Designing a minibinder for a DUF4864 domain

The target is a DUF4864 domain-containing protein from Aliiroseovarius.

Target sequence: MRFPTSLLLAMALMLSPAYAQEQSIEDVISSQIDAFGAQDADKAFSYASPTIQSLFGTPEAFGMMVQNGYPMVQNPAELEYVDQITNGSYTLQRLRIQDQSGQDHWFAYEMIVIDGDWRINGVYRIGPIGLSA

Starting binder: MKEEIREKIRRNVEVSRLLAPGYSEAEKREVADAIRVLEFLEAIVRGERSPSELSGVDPELIESFKRYSSWLRTYFLQQLKKQQ

Folding the sequences together gives this model.
Amino acid sequence: MRFPTSLLLAMALMLSPAYAQEQSIEDVISSQIDAFGAQDADKAFSYASPTIQSLFGTPEAFGMMVQNGYPMVQNPAELEYVDQITNGSYTLQRLRIQDQSGQDHWFAYEMIVIDGDWRINGVYRIGPIGLSA
Amino acid sequence: MKEEIREKIRRNVEVSRLLAPGYSEAEKREVADAIRVLEFLEAIVRGERSPSELSGVDPELIESFKRYSSWLRTYFLQQLKKQQ
Repeated sequence: MRFPTSLLLAMALMLSPAYAQEQSIEDVISSQIDAFGAQDADKAFSYASPTIQSLFGTPEAFGMMVQNGYPMVQNPAELEYVDQITNGSYTLQRLRIQDQSGQDHWFAYEMIVIDGDWRINGVYRIGPIGLSA
Repeated sequence: MKEEIREKIRRNVEVSRLLAPGYSEAEKREVADAIRVLEFLEAIVRGERSPSELSGVDPELIESFKRYSSWLRTYFLQQLKKQQ
């Protein structure tokens, strides 16, 4: 045997992480926003990081936090991805959400990788990018 | 307090500071005010400060906190409502 079993396992492990990270940052954020719009709290919660999940405890508590503090994510009229700022182990995706009244809201989404998947570790309200709040 | 929550607070402060250089001087001050309120609220939730001390905080600081909120800051506001 010129190819030991341990070599084949090593090759499989090196390939697995690449296949596990199939959704981009934008795909994850858009999917969570779509889940909020569909009132699917379980699906929306699934995109949150383990730390956020532990903090709020249940999909229902998490969903209520978003509904009360961030209602514009439930039915956006527009969604624009602006830029990314990478800082070591996390990436801040800045974006604009226009609500149904036409008002713009700017956010930074703190994105981390957990087990090969992008997860949303926090959302920060920010002022308009490059302008005053 | 759990180590995870402490790390999340540290991250919230770090992120807020990373975002600040693109802001006007007025916006930078508002972010700094929001960070102070977050630290104050955390101390109240931990039982190191009385909730009554929040009523002595400048209302302008509270408005800055709401304007530059985050999931973490919303969590702490909810914990305060549960206390009174």

Every structure and outcome here is a computer prediction, with nothing measured in the laboratory.

Step 1. What do E30F, S70A and Y75M do to the starting design, our first incumbent? Prediction: the variant ranks lower. Binder position 30 stays off the interface, and Met75 covers the target's Leu55 and Phe56 as Tyr75 does. The binder's Met1 and Glu4 gain contact with Leu55, but its residues 69 to 71 lose hydrogen bonds to the target's Tyr70, Val123 and Arg125. Loosening this stretch may be the cost, though no single mutation can be blamed.

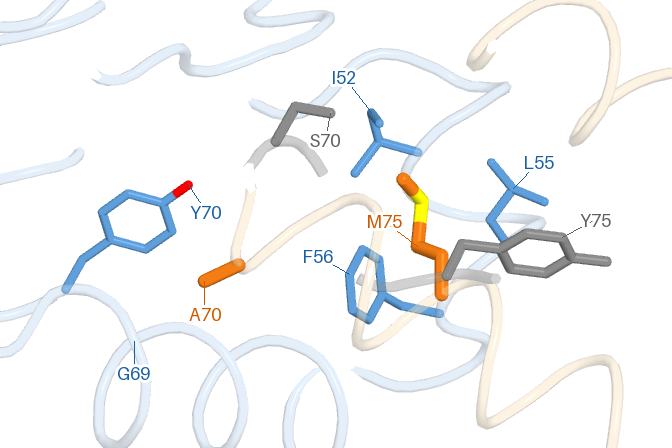
S70A and Y75M near the target's Leu55, Phe56 and Tyr70, with the old binder laid onto the new pose, old side chains gray, new ones orange and target residues blue. The close-ups each come from a single predicted structure, whose polar contacts are dashed; only those that persist from model to model count as bonds in the text.

Step 2. How does the design fare with E4Y, E14Q, V15T and E30K? Prediction: it ranks far lower, with no reliable binding mode. In the incumbent's first helix, Glu14 hydrogen-bonds to the target's Tyr90, and Val15 rests on Tyr90, Leu92 and Tyr124. Threonine may be too polar for that patch, but the other mutations cloud the reading.

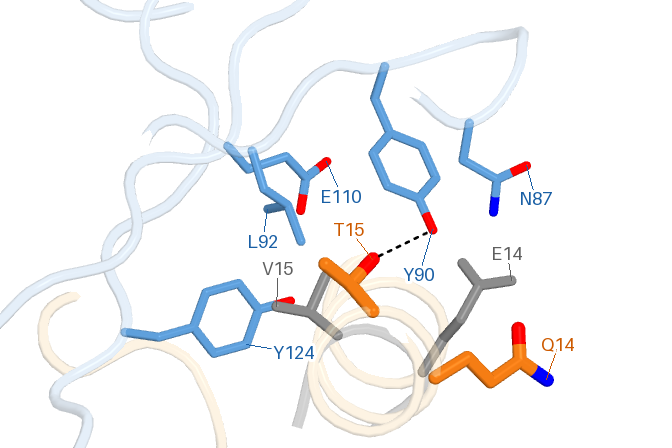
V15T and E14Q beside the target's Tyr90, Leu92 and Tyr124.

Step 3. What about Y75N alone, in the fifth helix? Prediction: far lower, and the model cannot place the binder confidently. The binder's Tyr75 lies against the target's Leu55 and Phe56. Methionine keeps those contacts in step 1, so asparagine is probably too short and polar to cover them.

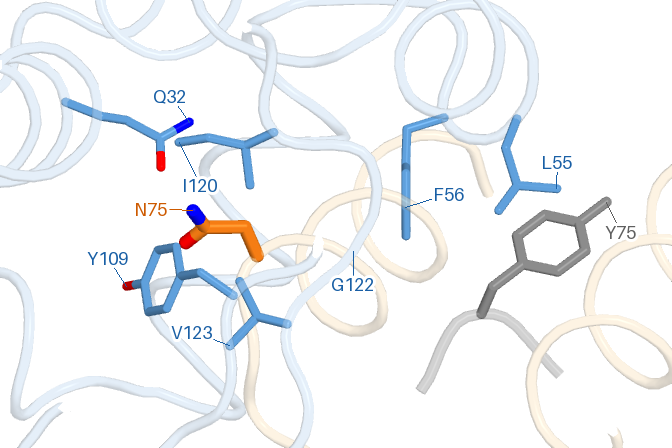
Y75N, laid onto the incumbent's pose, near the target's Leu55 and Phe56.

Step 4. Where do K8E, L19A and E30P leave us? Prediction: far below the incumbent, without a dependable pose. The binder's Lys8 forms a salt bridge with the target's Glu110 and hydrogen-bonds to Tyr124 and the Asn121 backbone. Glutamate would turn attraction into repulsion. Ala19 also shortens a side chain that touches the target's Leu92, and proline may disturb the second helix.

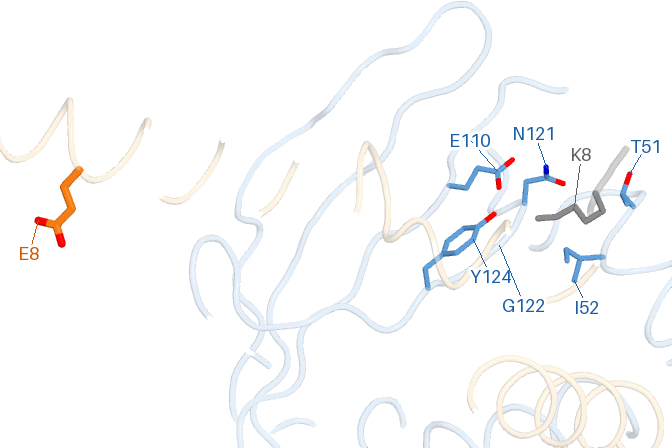
K8E, laid onto the incumbent's pose, near the target's Glu110, Asn121 and Tyr124.

Step 5. Suppose we make E4M, V15F and Y23F? Prediction: this combination ranks far lower, and its placement is uncertain. The binder's Glu4 and Tyr23 only graze the target, while Val15 sits on the patch around the target's Leu92. The old contacts do not reveal which mutation matters.

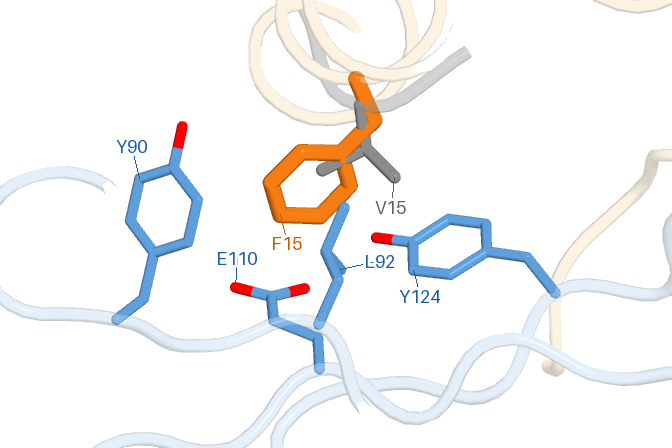
V15F beside the target's Tyr90, Leu92, Glu110 and Tyr124.

Step 6. What follows from V15L, S69F, Q78F and Q83N? Prediction: a far lower rank and no trustworthy pose. The binder's Ser69 hydrogen-bonds to the target's Tyr70 and pairs backbones with Arg125. Phenylalanine lacks serine's hydroxyl and might distort this loop, although Leu15 alters an interface position too. The binder's Gln78 and Gln83 make little or no contact.

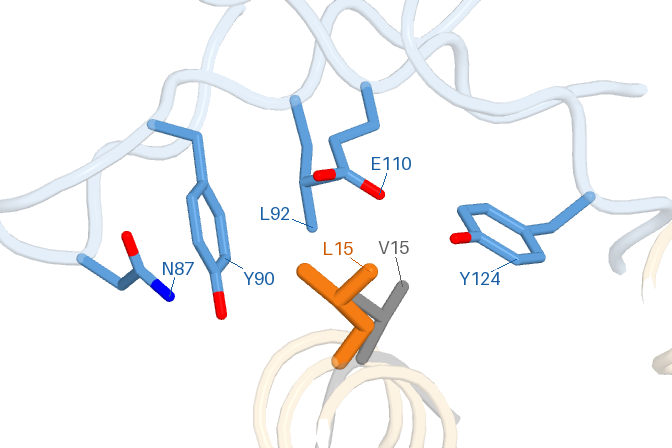
V15L near the target's Tyr90, Leu92 and Tyr124.

Step 7. What does R11A do by itself? Prediction: the design ranks far lower and no longer docks convincingly. The binder's Arg11 lies along the target's Tyr90 and forms a salt bridge with Glu110. Alanine offers neither the reach nor the charge, so one or both probably matter.

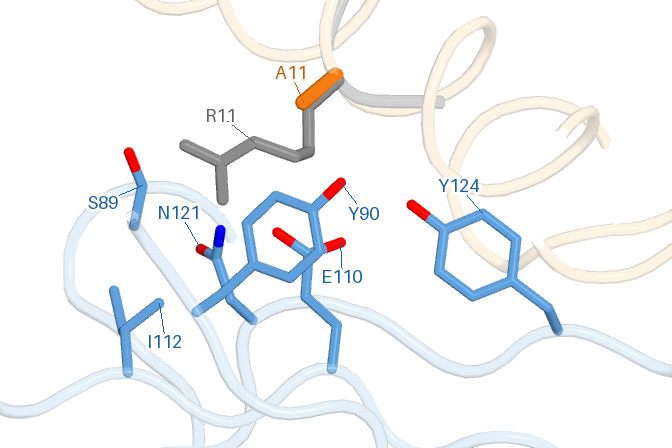
R11A facing the target's Tyr90 and Glu110.

Step 8. And R11K with N12Q and E30D? Prediction: far lower, with the pose in doubt. Lysine keeps the charge but lacks the flat guanidinium group that arginine can offer the target's Glu110 and Tyr90. Gln12 also lengthens a side chain that rests on the target's Tyr124, so lysine may not be responsible.

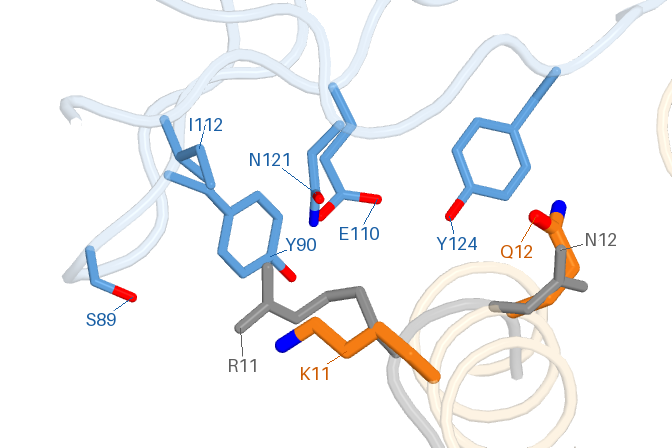
R11K and N12Q, laid onto the incumbent's pose, near the target's Tyr90, Glu110 and Tyr124.

Step 9. How do N12M, L18F, E27D and R67E compare? Prediction: together they rank far lower, leaving no credible complex. The binder's Asn12 and Leu18 touch the target's Tyr124 and Asn87 respectively, while its Glu27 and Arg67 are peripheral. Larger side chains at 12 and 18 may fit poorly, but neither is tested alone.

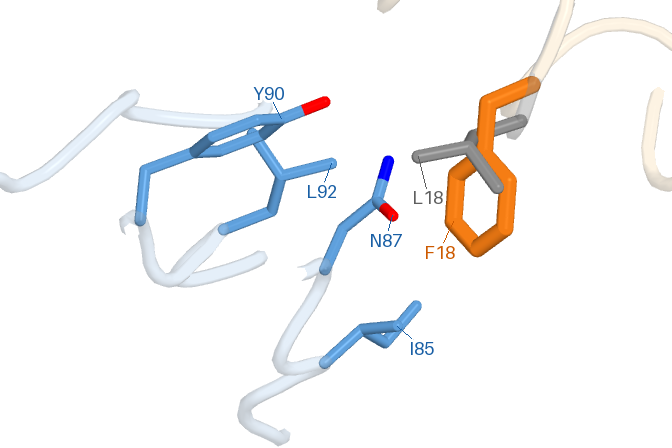
L18F near the target's Ile85, Asn87 and Leu92.

Step 10. What happens with E4L, S70G and W71F? Prediction: the variant ranks higher and becomes the incumbent. The binder's Leu4 and Met1 now reach the target's Leu55, a nonpolar partner that Glu4 misses. Gly70 keeps the backbone hydrogen bond to the target's Tyr70. Where Trp71 spreads across the target's Ile52, Phe62, Met65 and Val123, the smaller Phe71 meets Leu55, Phe56 and Met65. The binder's Tyr75 leaves Leu55 and Phe56, and Ser69 loses its bond to the target's Tyr70. Hydrophobic repacking plausibly outweighs these losses, with the credit belonging to the set.

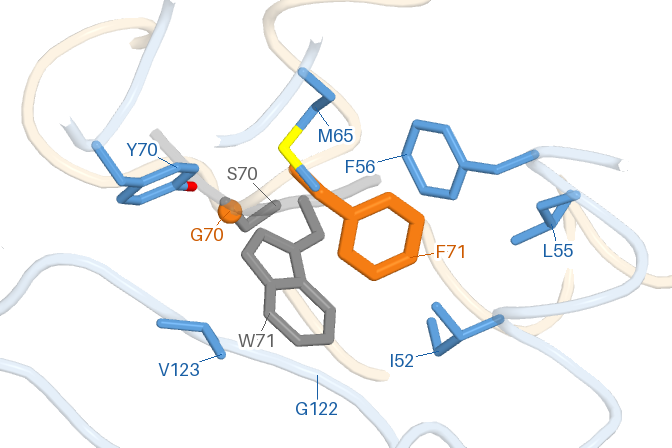
W71F and S70G near the target's Leu55, Phe56, Met65 and Tyr70.

Step 11. From here, what do L4E, E14F and R73Y bring? Prediction: a far lower rank, with no settled pose. Glu4 replaces the leucine touching the target's Leu55, and Phe14 cannot keep the hydrogen bond to Tyr90. Tyr73 removes a positive charge near the target's Arg125, but any benefit is hidden.

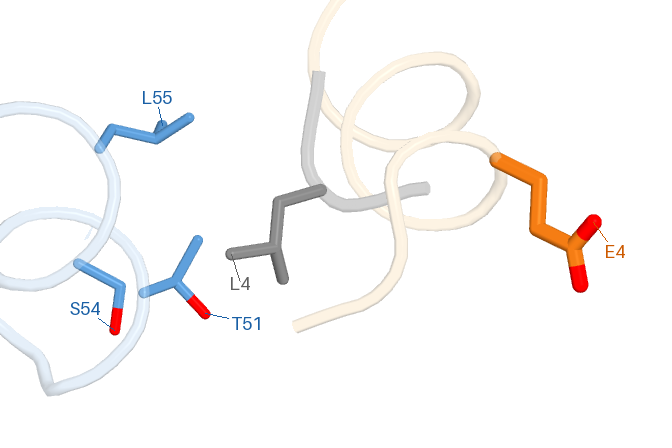
L4E, laid onto the incumbent's pose, beside the target's Thr51, Ser54 and Leu55.

Step 12. What of V15L, E25D and R67Q? Prediction: they rank far lower. Leu15 keeps valine's contacts with the target's Leu92 and Tyr124 and adds Tyr90 and Glu110, while the binder's Lys8 leaves the target's Thr51. Binder positions 25 and 67 remain marginal. These modest shifts do not explain so large a drop.

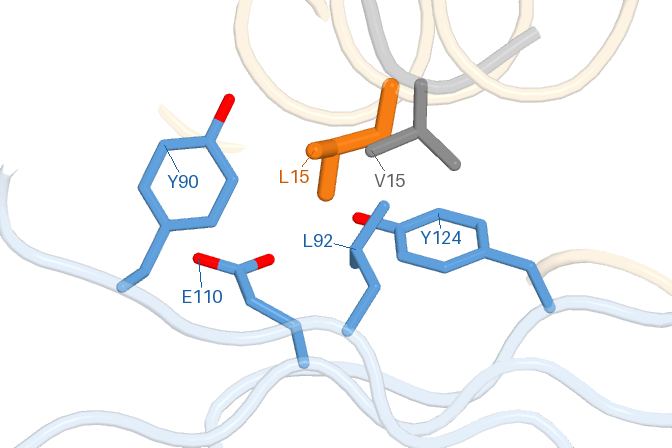
V15L among the target's Tyr90, Leu92, Glu110 and Tyr124.

Step 13. Where does the set E14R, L18K, F71D and T74I land? Prediction: far lower, and the binder finds no clear placement. Asp71 puts a charge where phenylalanine meets the target's nonpolar Leu55, Phe56 and Met65, which is probably costly. Arg14 and Lys18 also change the binder's partners for Tyr90 and Asn87, so the cause may be shared.

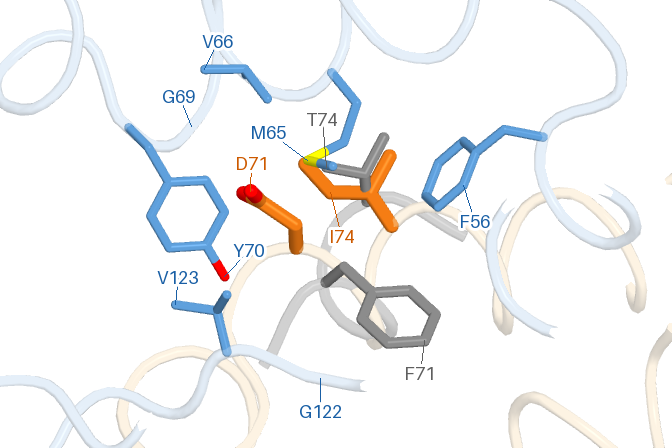
F71D and T74I, laid onto the incumbent's pose, near the target's Phe56, Met65 and Tyr70.

Step 14. What comes of I5L, L19F, P21E and L72A? Prediction: this design ranks higher, and all its mutations carry forward. Where the binder's Leu19 touches only the target's Leu92, Phe19 also reaches Ile85, Arg94, Ala108 and Ile126. Leu5 settles onto the target's Leu55 and Arg11 gains Tyr124, although Leu18 leaves Asn87. Binder positions 21 and 72 stay clear of the target. The ring filling a largely hydrophobic patch is a plausible cause, though it is not isolated.

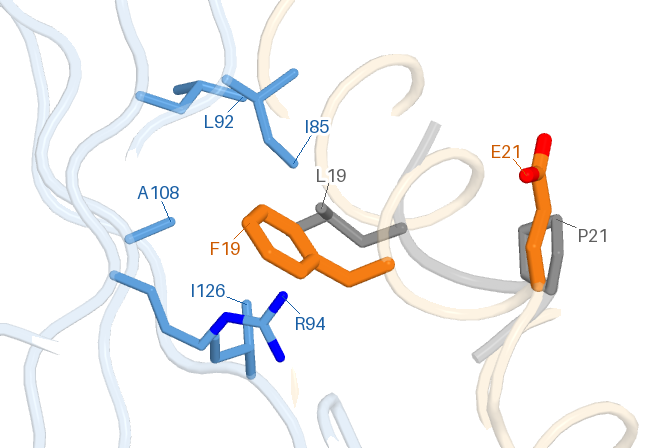
L19F and P21E, with the target's Ile85, Leu92, Arg94, Ala108 and Ile126.

Step 15. What does R73M do alone, in the fifth helix? Prediction: it ranks far higher and takes over as incumbent. Neither side chain steadily touches the target, so the effect appears indirect. The binder's Phe71 gains the target's Phe62, Thr74 hydrogen-bonds to Tyr70, and Lys8 reaches Leu55. Arg73 lies near the target's Arg125 in the step 10 design, so removing its charge may help the helix seat, but that explanation is tentative.

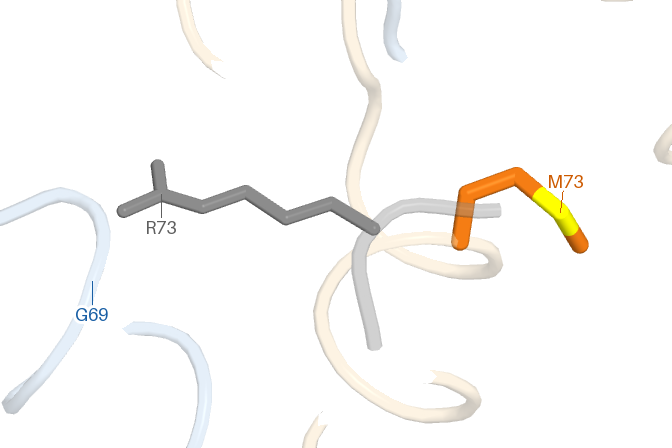
R73M with the target's Gly69.

Step 16. How does V15F fare alone? Prediction: it ranks about level, and the incumbent stays. Phe15 adds the target's Tyr90 and Glu110 to valine's contacts, while the binder's Arg11 loses its packing against Glu110, perhaps an even trade. A large ring is tolerated in this background, so its bulk need not explain step 5.

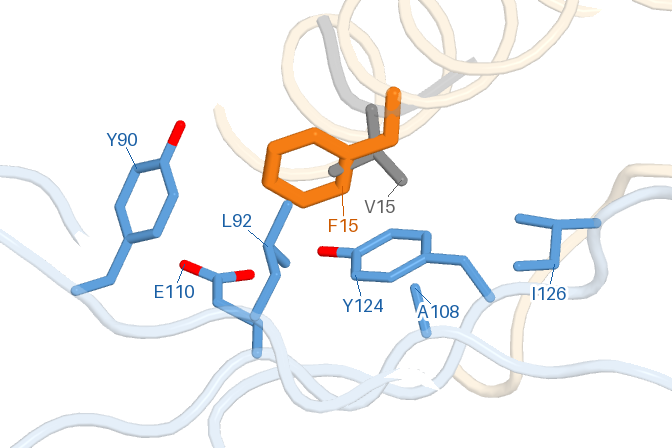
V15F among the target's Tyr90, Leu92, Glu110 and Tyr124.

The best design comes from step 15 and carries E4L, I5L, L19F, P21E, S70G, W71F, L72A and R73M. It ranks far higher than the start, with a confidently predicted interface.

Final binder: MKELLREKIRRNVEVSRLFAEGYSEAEKREVADAIRVLEFLEAIVRGERSPSELSGVDPELIESFKRYSGFAMTYFLQQLKKQQ

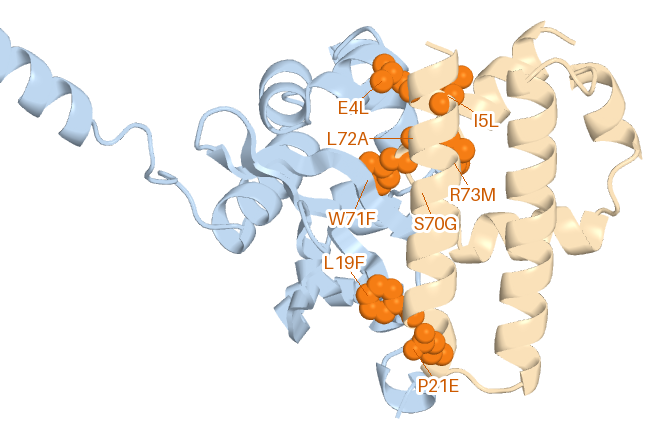
The final complex, with the target pale blue, the binder pale orange and side chains that differ from the start as orange spheres.

What does this target want? Along the binder's first helix, the predictions favor leucines at 4 and 5 against the target's Leu55, Lys8 and Arg11 beside Glu110, and Glu14 hydrogen-bonding to Tyr90. They favor a nonpolar residue at 15, where valine suffices, and phenylalanine at 19 over the patch around Leu92. Further along, they favor Ser69, Gly70 and Phe71 making backbone hydrogen bonds to the target's Arg125, Tyr70 and Val123, with the Phe71 ring against Phe62 and Met65. Methionine is preferred to arginine at 73, and Tyr75 covers the target's Phe56 and Met65.

The clearest things to avoid are trimming Arg11 to alanine and putting a small polar residue at 75. Acidic residues at 8 or 71 also look unfavorable, although they appear only alongside other mutations.